# Minibinder design against a Bacillales RNA polymerase sigma subunit

The target is the sigma subunit of DNA-directed RNA polymerase from Bacillales.

Target sequence: MDTVMKRQQTGVNMTYDFIQDMVGYDLERLQKARREMKQPVSLETYVRTLTMHELGHAVDRKALLASFDRTVEIFKMKKNYSAAEQRRNPDTFAMLIEEHEMNITFEETAWDNAEKMNRLYGIVDWNDFYNVKEHSLSTYKACYERDLHSYHRLVEAASVPVAG

Starting binder: MRFSSDTSLEEYIEAAEEYVDNNDGISDDKKEKARKWIALIKYVKENYGDTISSRVLKAFLIIFIFFTE

Backbone model:
Amino acid sequence: MDTVMKRQQTGVNMTYDFIQDMVGYDLERLQKARREMKQPVSLETYVRTLTMHELGHAVDRKALLASFDRTVEIFKMKKNYSAAEQRRNPDTFAMLIEEHEMNITFEETAWDNAEKMNRLYGIVDWNDFYNVKEHSLSTYKACYERDLHSYHRLVEAASVPVAG
Amino acid sequence: MRFSSDTSLEEYIEAAEEYVDNNDGISDDKKEKARKWIALIKYVKENYGDTISSRVLKAFLIIFIFFTE
Repeated sequence: MDTVMKRQQTGVNMTYDFIQDMVGYDLERLQKARREMKQPVSLETYVRTLTMHELGHAVDRKALLASFDRTVEIFKMKKNYSAAEQRRNPDTFAMLIEEHEMNITFEETAWDNAEKMNRLYGIVDWNDFYNVKEHSLSTYKACYERDLHSYHRLVEAASVPVAG
Repeated sequence: MRFSSDTSLEEYIEAAEEYVDNNDGISDDKKEKARKWIALIKYVKENYGDTISSRVLKAFLIIFIFFTE
């Protein structure tokens, strides 16, 4: 239950919880994620950039709250089926695809908000900003693209596309 | 003493500005970055104060200012 309610703040190591209106962080996970970057930035730069990103979620709180009922519905489906079962049925798999798209939209909006903040105040160097942004988004997009490919194969196998 | 929910965001901002201005142990570069962050918090409070709570803005201010020492 709580994990689903906090999904928007479940960046690797720093989170905004839009239900509790709280900020959390885990320094050990921050350092691990930073060191996994293709071009690691300093800890200071990483914390500053991710803090702007989490602030970007916070200013989008109304949109996060508006999606809450659907987030709970998807969570309830996921409690009733294993991950494999979810991916064998087009209806439940479509809910997973919707969840991916919702998560990516919220992440991209949060990064857009952070970009506007950095344009106004120059908190971090732009090269570092985009390196952190792309590192953060790459995991979400890779997971989405993998599931989206599998979903399309399932839907094609389950039906004849006669209406385009 | 303790961090208290009674301490206002305005009081936290003032304390952060005072800390930055009076701390000769912080390089001029770090002072400038801290002032920019404080300005960003003020901007967000002014423009999104109905959306984001003072509690959350206090947390972001504390994290950024005190982690960058």

All structures and binding effects described here come from computation, not from experiment.

## Helix 2 near target Tyr121

Swapped into the starting design, the Ala39 to Phe change is predicted to impair binding. Both side chains lie against target Tyr121, so the ring finds no new partner. Binder Lys36 also comes to meet that tyrosine, but binder Leu40 loses target Met52 and binder Val56 loses target Tyr16. The added bulk may disturb the fit elsewhere.

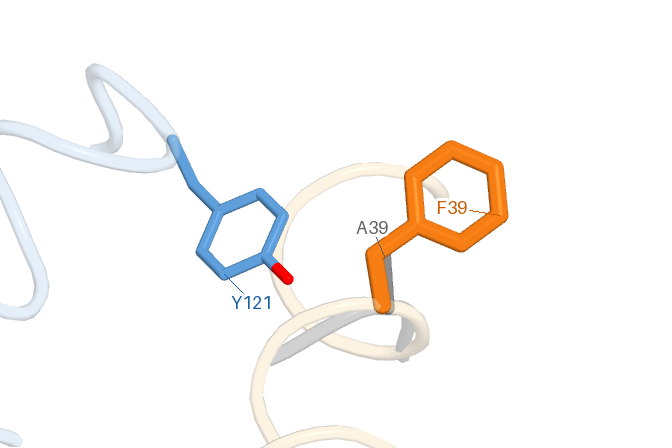
Ala39 to Phe beside target Tyr121, with the old side chain in gray, the new one in orange and the target's residues in blue. Each close-up shows one of several predicted models, with close polar atoms joined by dashes; the discussion ignores those that don't recur across predictions.

Given Leu40 to Lys, the candidate is expected to bind far worse than the parent, meaning the best design so far. The leucine sits among target Met52, Leu55, Met117 and Tyr121. With lysine, the binder cannot be placed reliably, plausibly because burying a charge in this hydrophobic patch is costly.

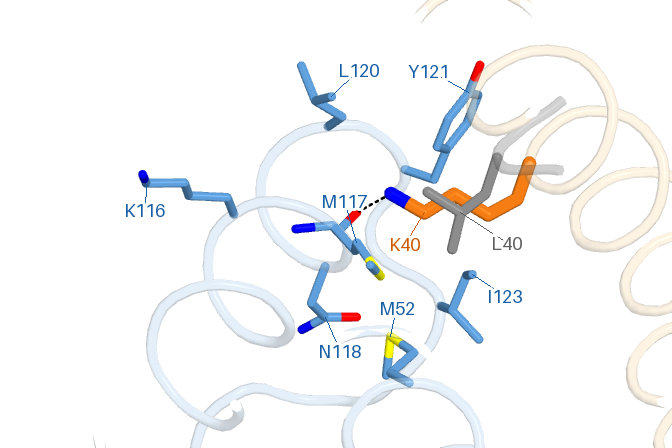
Leu40 to Lys, with target residues including Met52, Met117, Tyr121 and Ile123.

## Along helix 3

The Thr68 to Ile change is predicted to be neutral for binding. Threonine rests against target Glu44, whereas isoleucine only grazes target Arg48. This end of the helix seems to contribute little with either residue.

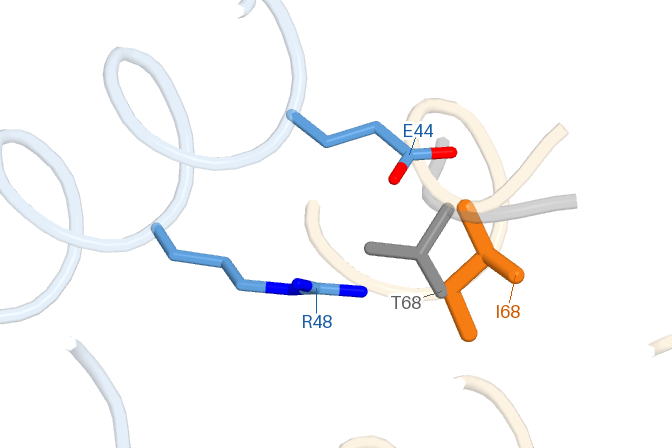
Thr68 to Ile, with target Glu44 and Arg48.

The computed affinity of the Val56 to Ile candidate comes out about even with the parent's. The larger side chain keeps target Asp21 and trades target Tyr16 for Met22, apparently an equal exchange. Val56 stays.

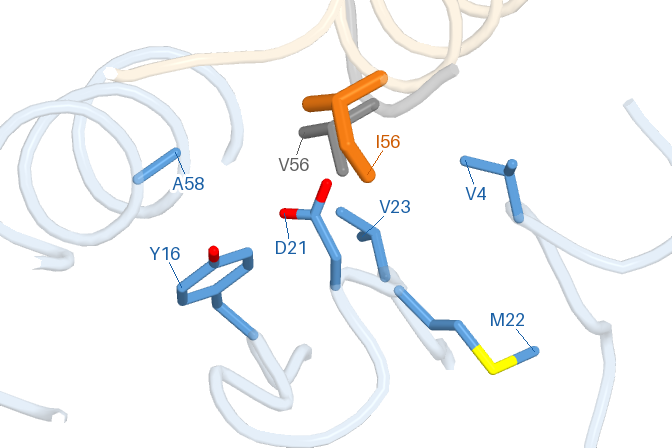
Val56 to Ile, with target residues including Tyr16, Asp21 and Met22.

If the binder is given Phe60 to Arg, it is expected to bind the target better. Phenylalanine lies against target Val23, Thr51, Glu54 and Leu55. Arginine keeps the first two contacts and forms a salt bridge with target Glu54, so it probably suits a partly nonpolar, partly acidic site. The binder shifts, bringing its Phe67 to target Glu44, while its Ser53 and Val56 leave target Asp21. This candidate becomes the parent.

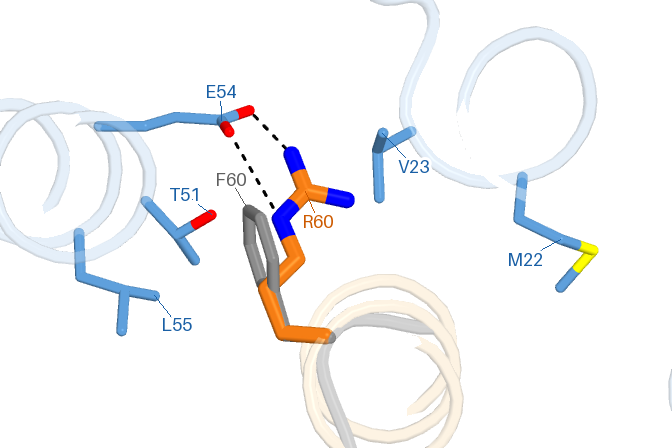
Phe60 to Arg, with the old binder laid onto the new pose, near target Val23, Thr51, Glu54 and Leu55.

Swapped into the new parent, the Arg60 to Asp change impairs modelled binding. Aspartate still touches target Thr51, but it puts a negative charge beside target Glu54, probably turning attraction into repulsion. The pose moves, and binder positions 60 and 63 both lose target Val23.

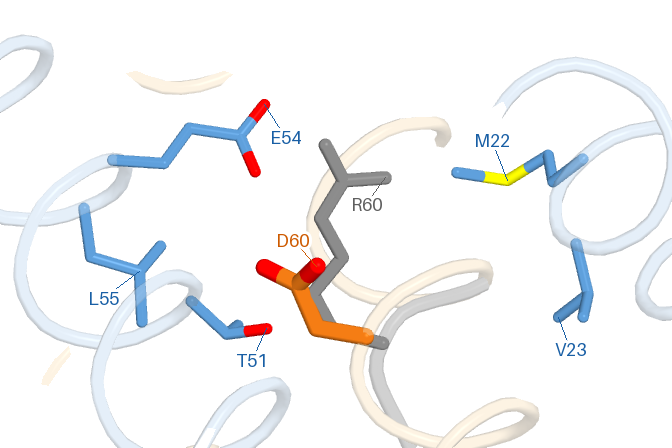
Arg60 to Asp, with target residues including Val23, Thr51 and Glu54.

## Around target Arg48, Thr51 and Leu55

Given Trp37 to Phe, the candidate is expected to fall far short of the parent in binding. On helix 2, the tryptophan contacts target Arg48, Thr51 and Ile123. The smaller ring exchanges target Arg48 for Leu55, and the binder repositions, its Tyr43 losing target Leu120 and its Arg60 losing target Val23. New contacts form elsewhere, but the result suggests that the broad indole ring seats the binder better.

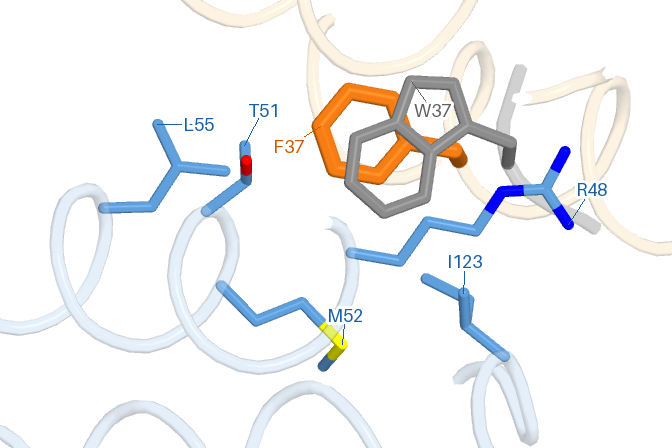
Trp37 to Phe, with target Arg48, Thr51, Met52, Leu55 and Ile123.

The Arg60 to Met change is predicted to hurt binding severely. Methionine touches target Val23, Thr51, Glu54 and Leu55 but cannot form the salt bridge. In the altered pose, binder Ser53 regains hydrogen bonding to target Asp21, while binder Ile63 loses target Val23. The missing positive charge probably matters, though the contacts do not explain why methionine costs more than aspartate.

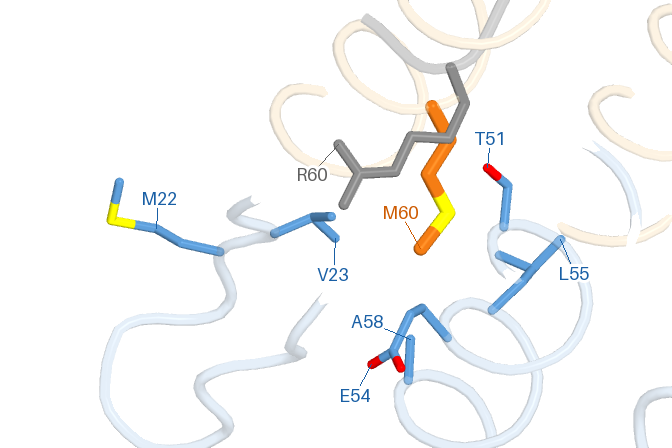
Arg60 to Met, with target residues including Val23, Thr51, Glu54 and Leu55.

The predicted affinity of the Phe64 to Glu candidate comes out behind the parent's. Both residues lean on target Arg48 from helix 3, and glutamate adds a salt bridge to it. That pairing may not repay the cost of stripping water from the charged groups.

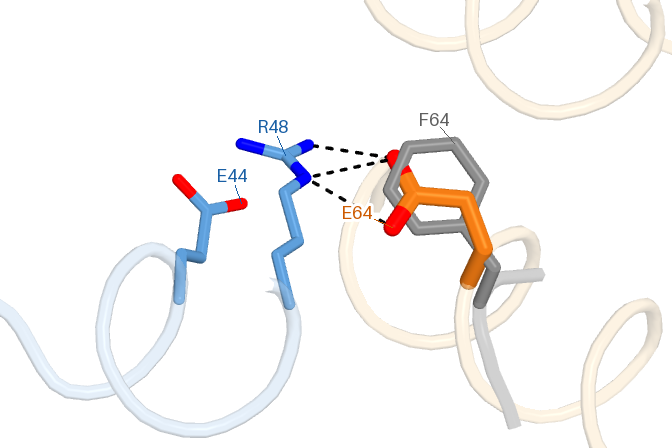
Phe64 to Glu, with target Glu44 and Arg48.

If the binder is given Val44 to Leu, it is predicted to bind more tightly. On helix 2, valine only brushes target Met117 in the parent. Leucine reaches one carbon further and settles against target Leu55 and Met117, probably filling spare hydrophobic space. This candidate becomes the parent, carrying both Leu44 and Arg60.

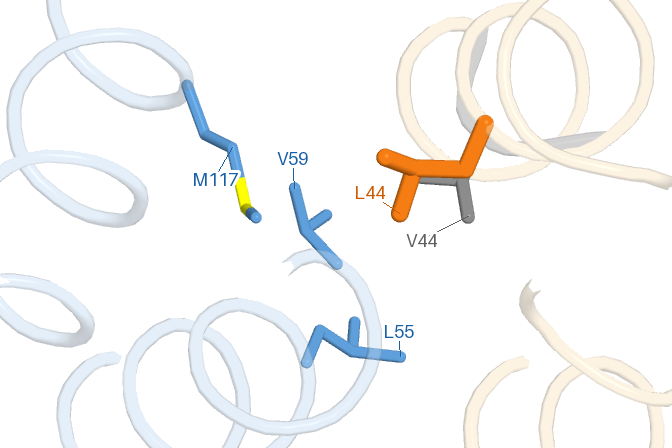
Val44 to Leu, with target Leu55, Val59 and Met117.

## The tyrosines of helix 2

Swapped into the parent, the Tyr43 to Val change sharply impairs predicted binding. Tyrosine spans target Leu120 and Tyr121, while valine reaches only the latter. Binder Lys33 gains contact with target Arg48, but this apparently cannot make up for the reduced coverage. Valine's lower preference for helices may add to the cost.

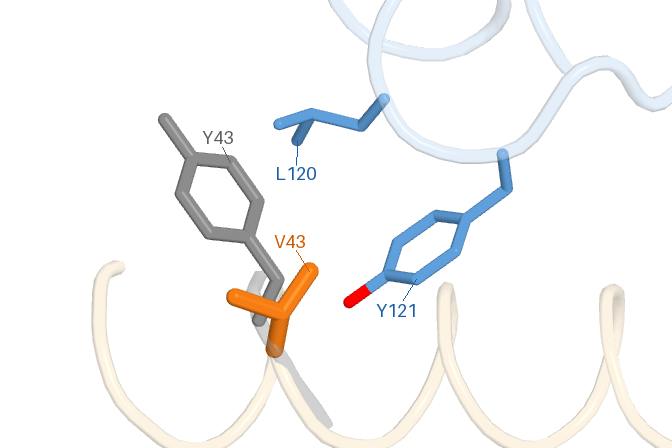
Tyr43 to Val, with target Leu120 and Tyr121.

Given Tyr43 to Trp, the candidate is expected to roughly equal the parent in binding. Tryptophan keeps target Leu120 and Tyr121 and adds target Lys116. Elsewhere, binder Lys33 meets target Arg48 and binder Arg60 loses target Val23. Taken with the valine result, this suggests that a ring spanning both original partners is enough. Tyr43 stays.

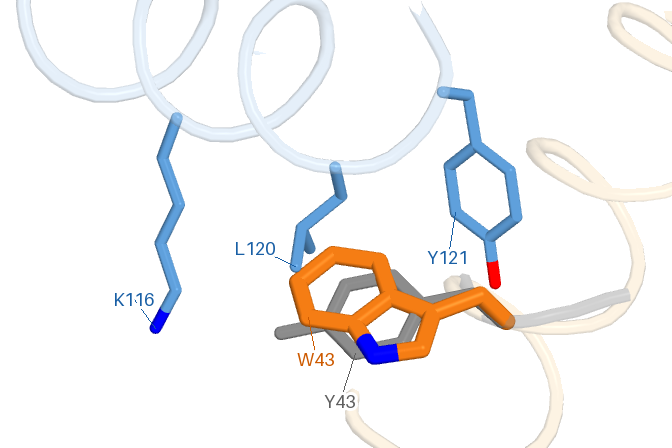
Tyr43 to Trp, with target Lys116, Leu120 and Tyr121.

The Tyr48 to Val change greatly hurts computed binding. Tyrosine rests on target Val59, which the shorter valine hardly reaches, and binder Leu44 also loses target Met117. The large side chain may help hold this end of helix 2 against the target.

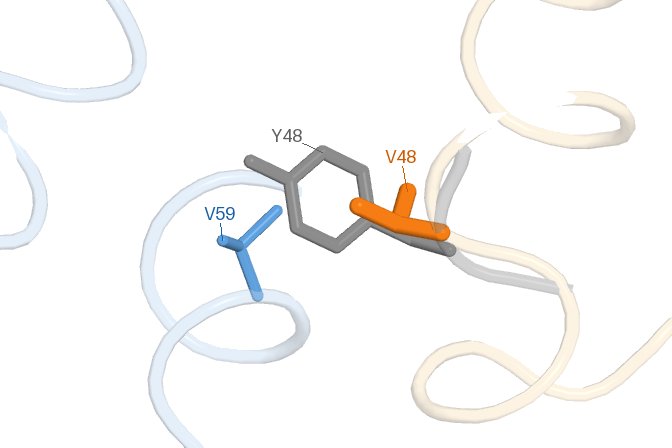
Tyr48 to Val, with target Val59.

## Around target Glu44

The modelled affinity of the Lys33 to Arg candidate comes out about level with the parent's. On helix 2, lysine only skims target Arg48. Arginine forms a salt bridge with target Glu44 but also sits near the positive charge of target Arg48, so attraction and repulsion may cancel. The pose adjusts, and binder Phe67 picks up target Leu43. The change is not kept.

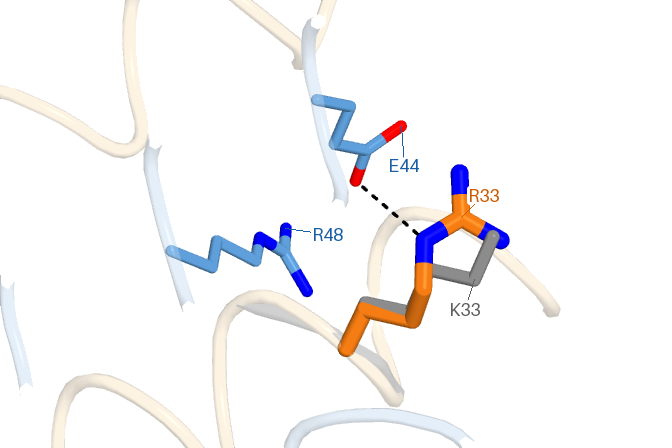
Lys33 to Arg, with the old binder laid onto the new pose, near target Glu44 and Arg48.

If the binder is given Phe67 to Trp, it is expected to bind much as before. This helix 3 position extends its reach from target Glu44 to target Leu43 and Val47 as well, and binder Tyr43 gains a hydrogen bond to target Lys116. Binder Leu44 loses target Met117, which may offset those additions. The parent stands.

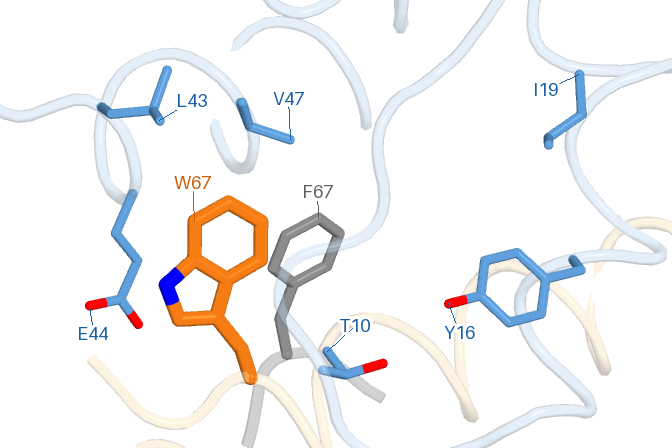
Phe67 to Trp, with target residues including Leu43, Glu44 and Val47.

## Nonpolar positions on helices 2 and 3

Swapped into the parent, the Leu40 to His change is predicted to impair binding heavily. Leucine here nestles among target Met52, Met117, Tyr121 and Ile123, whereas the histidine candidate yields no dependable bound structure. As with lysine, the likely cause is a polar side chain in a nonpolar site.

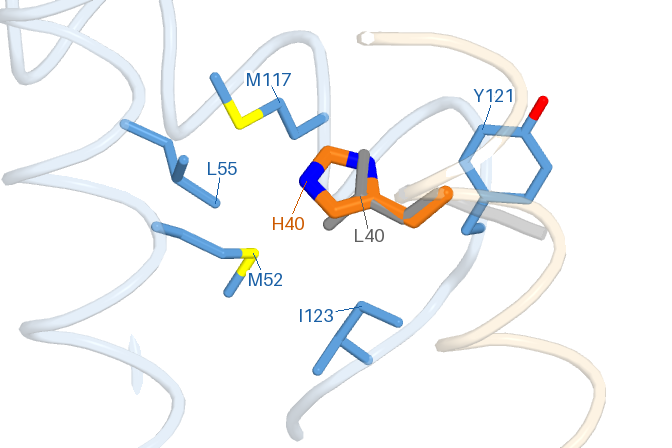
Leu40 to His, with the candidate laid onto the parent's pose, among target Met52, Leu55, Met117, Tyr121 and Ile123.

Given Ile62 to Tyr, the candidate is expected to bind about as well as the parent. From helix 3, isoleucine touches target Phe18 and Met22, while tyrosine finds no consistent partner. Those contacts seem dispensable, but without a gain Ile62 stays.

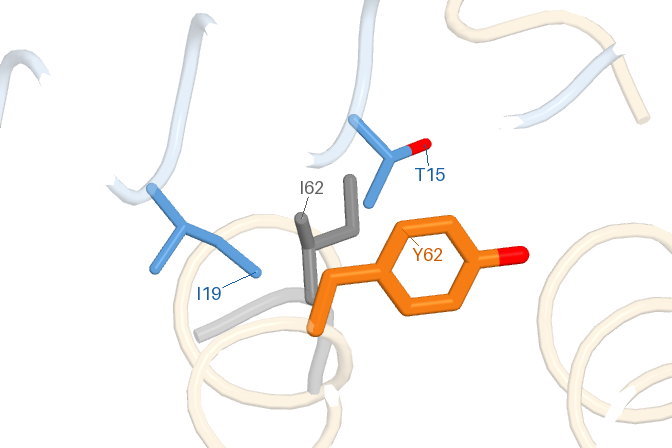
Ile62 to Tyr, with the old binder laid onto the new pose, near target Thr15 and Ile19.

The Phe64 to Ser change is about neutral for predicted binding and is not kept. In this parent the ring has no lasting contact with the target, so there may be little to lose. Serine just grazes target Arg48, and binder Leu44 loses target Met117. The result suggests that glutamate's earlier penalty came from its charge more than from removing the ring, although the parents differ.

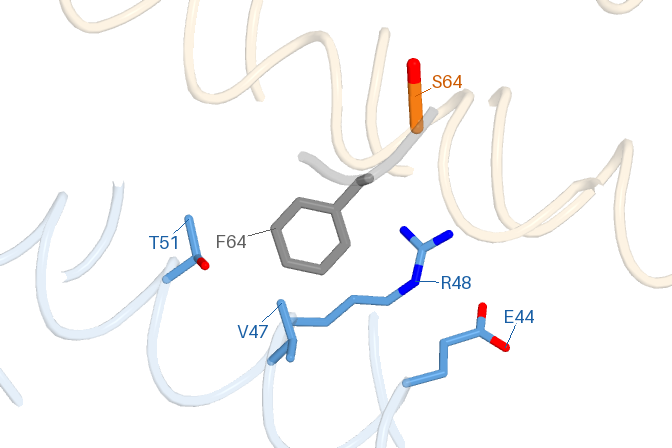
Phe64 to Ser, with target Glu44, Val47, Arg48 and Thr51.

## The whole interface

The best design carries two changes, Val44 to Leu and Phe60 to Arg. It is predicted to bind far better than the starting design, and its interface is modelled with confidence.

Final binder: MRFSSDTSLEEYIEAAEEYVDNNDGISDDKKEKARKWIALIKYLKENYGDTISSRVLKARLIIFIFFTE

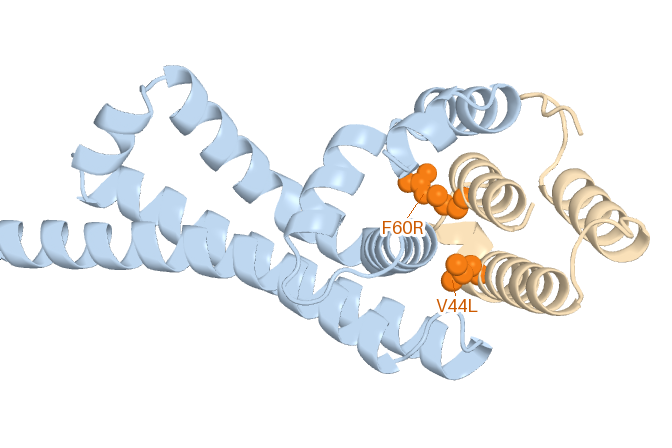
The final complex, with the target in pale blue, the binder in pale orange and the changed side chains, Leu44 and Arg60, as orange spheres.

The predictions favor a helix 2 that covers the target's hydrophobic surface with leucines and large aromatic rings. Binder Leu40 and Leu44 together fill the patch around target Met52, Leu55 and Met117. Binder Trp37 covers target Thr51, Met52 and Ile123, and binder Tyr48 covers target Val59. At binder position 43, either Tyr or Trp spans target Leu120 and Tyr121.

On helix 3, the predictions prefer Arg at position 60 over Phe, Met or Asp. Its charge plausibly complements target Glu54, although the final model shows it against target Val23, Thr51 and Leu55 without the earlier salt bridge. Binder positions 33, 56, 62, 67 and 68 each tolerate the one alternative tried, and position 64 tolerates Ser, all without a clear gain.

The predictions argue against polar or charged residues at binder position 40, smaller side chains at 37, 43 and 48, a bulky ring at 39, and acidic residues at 60 and 64.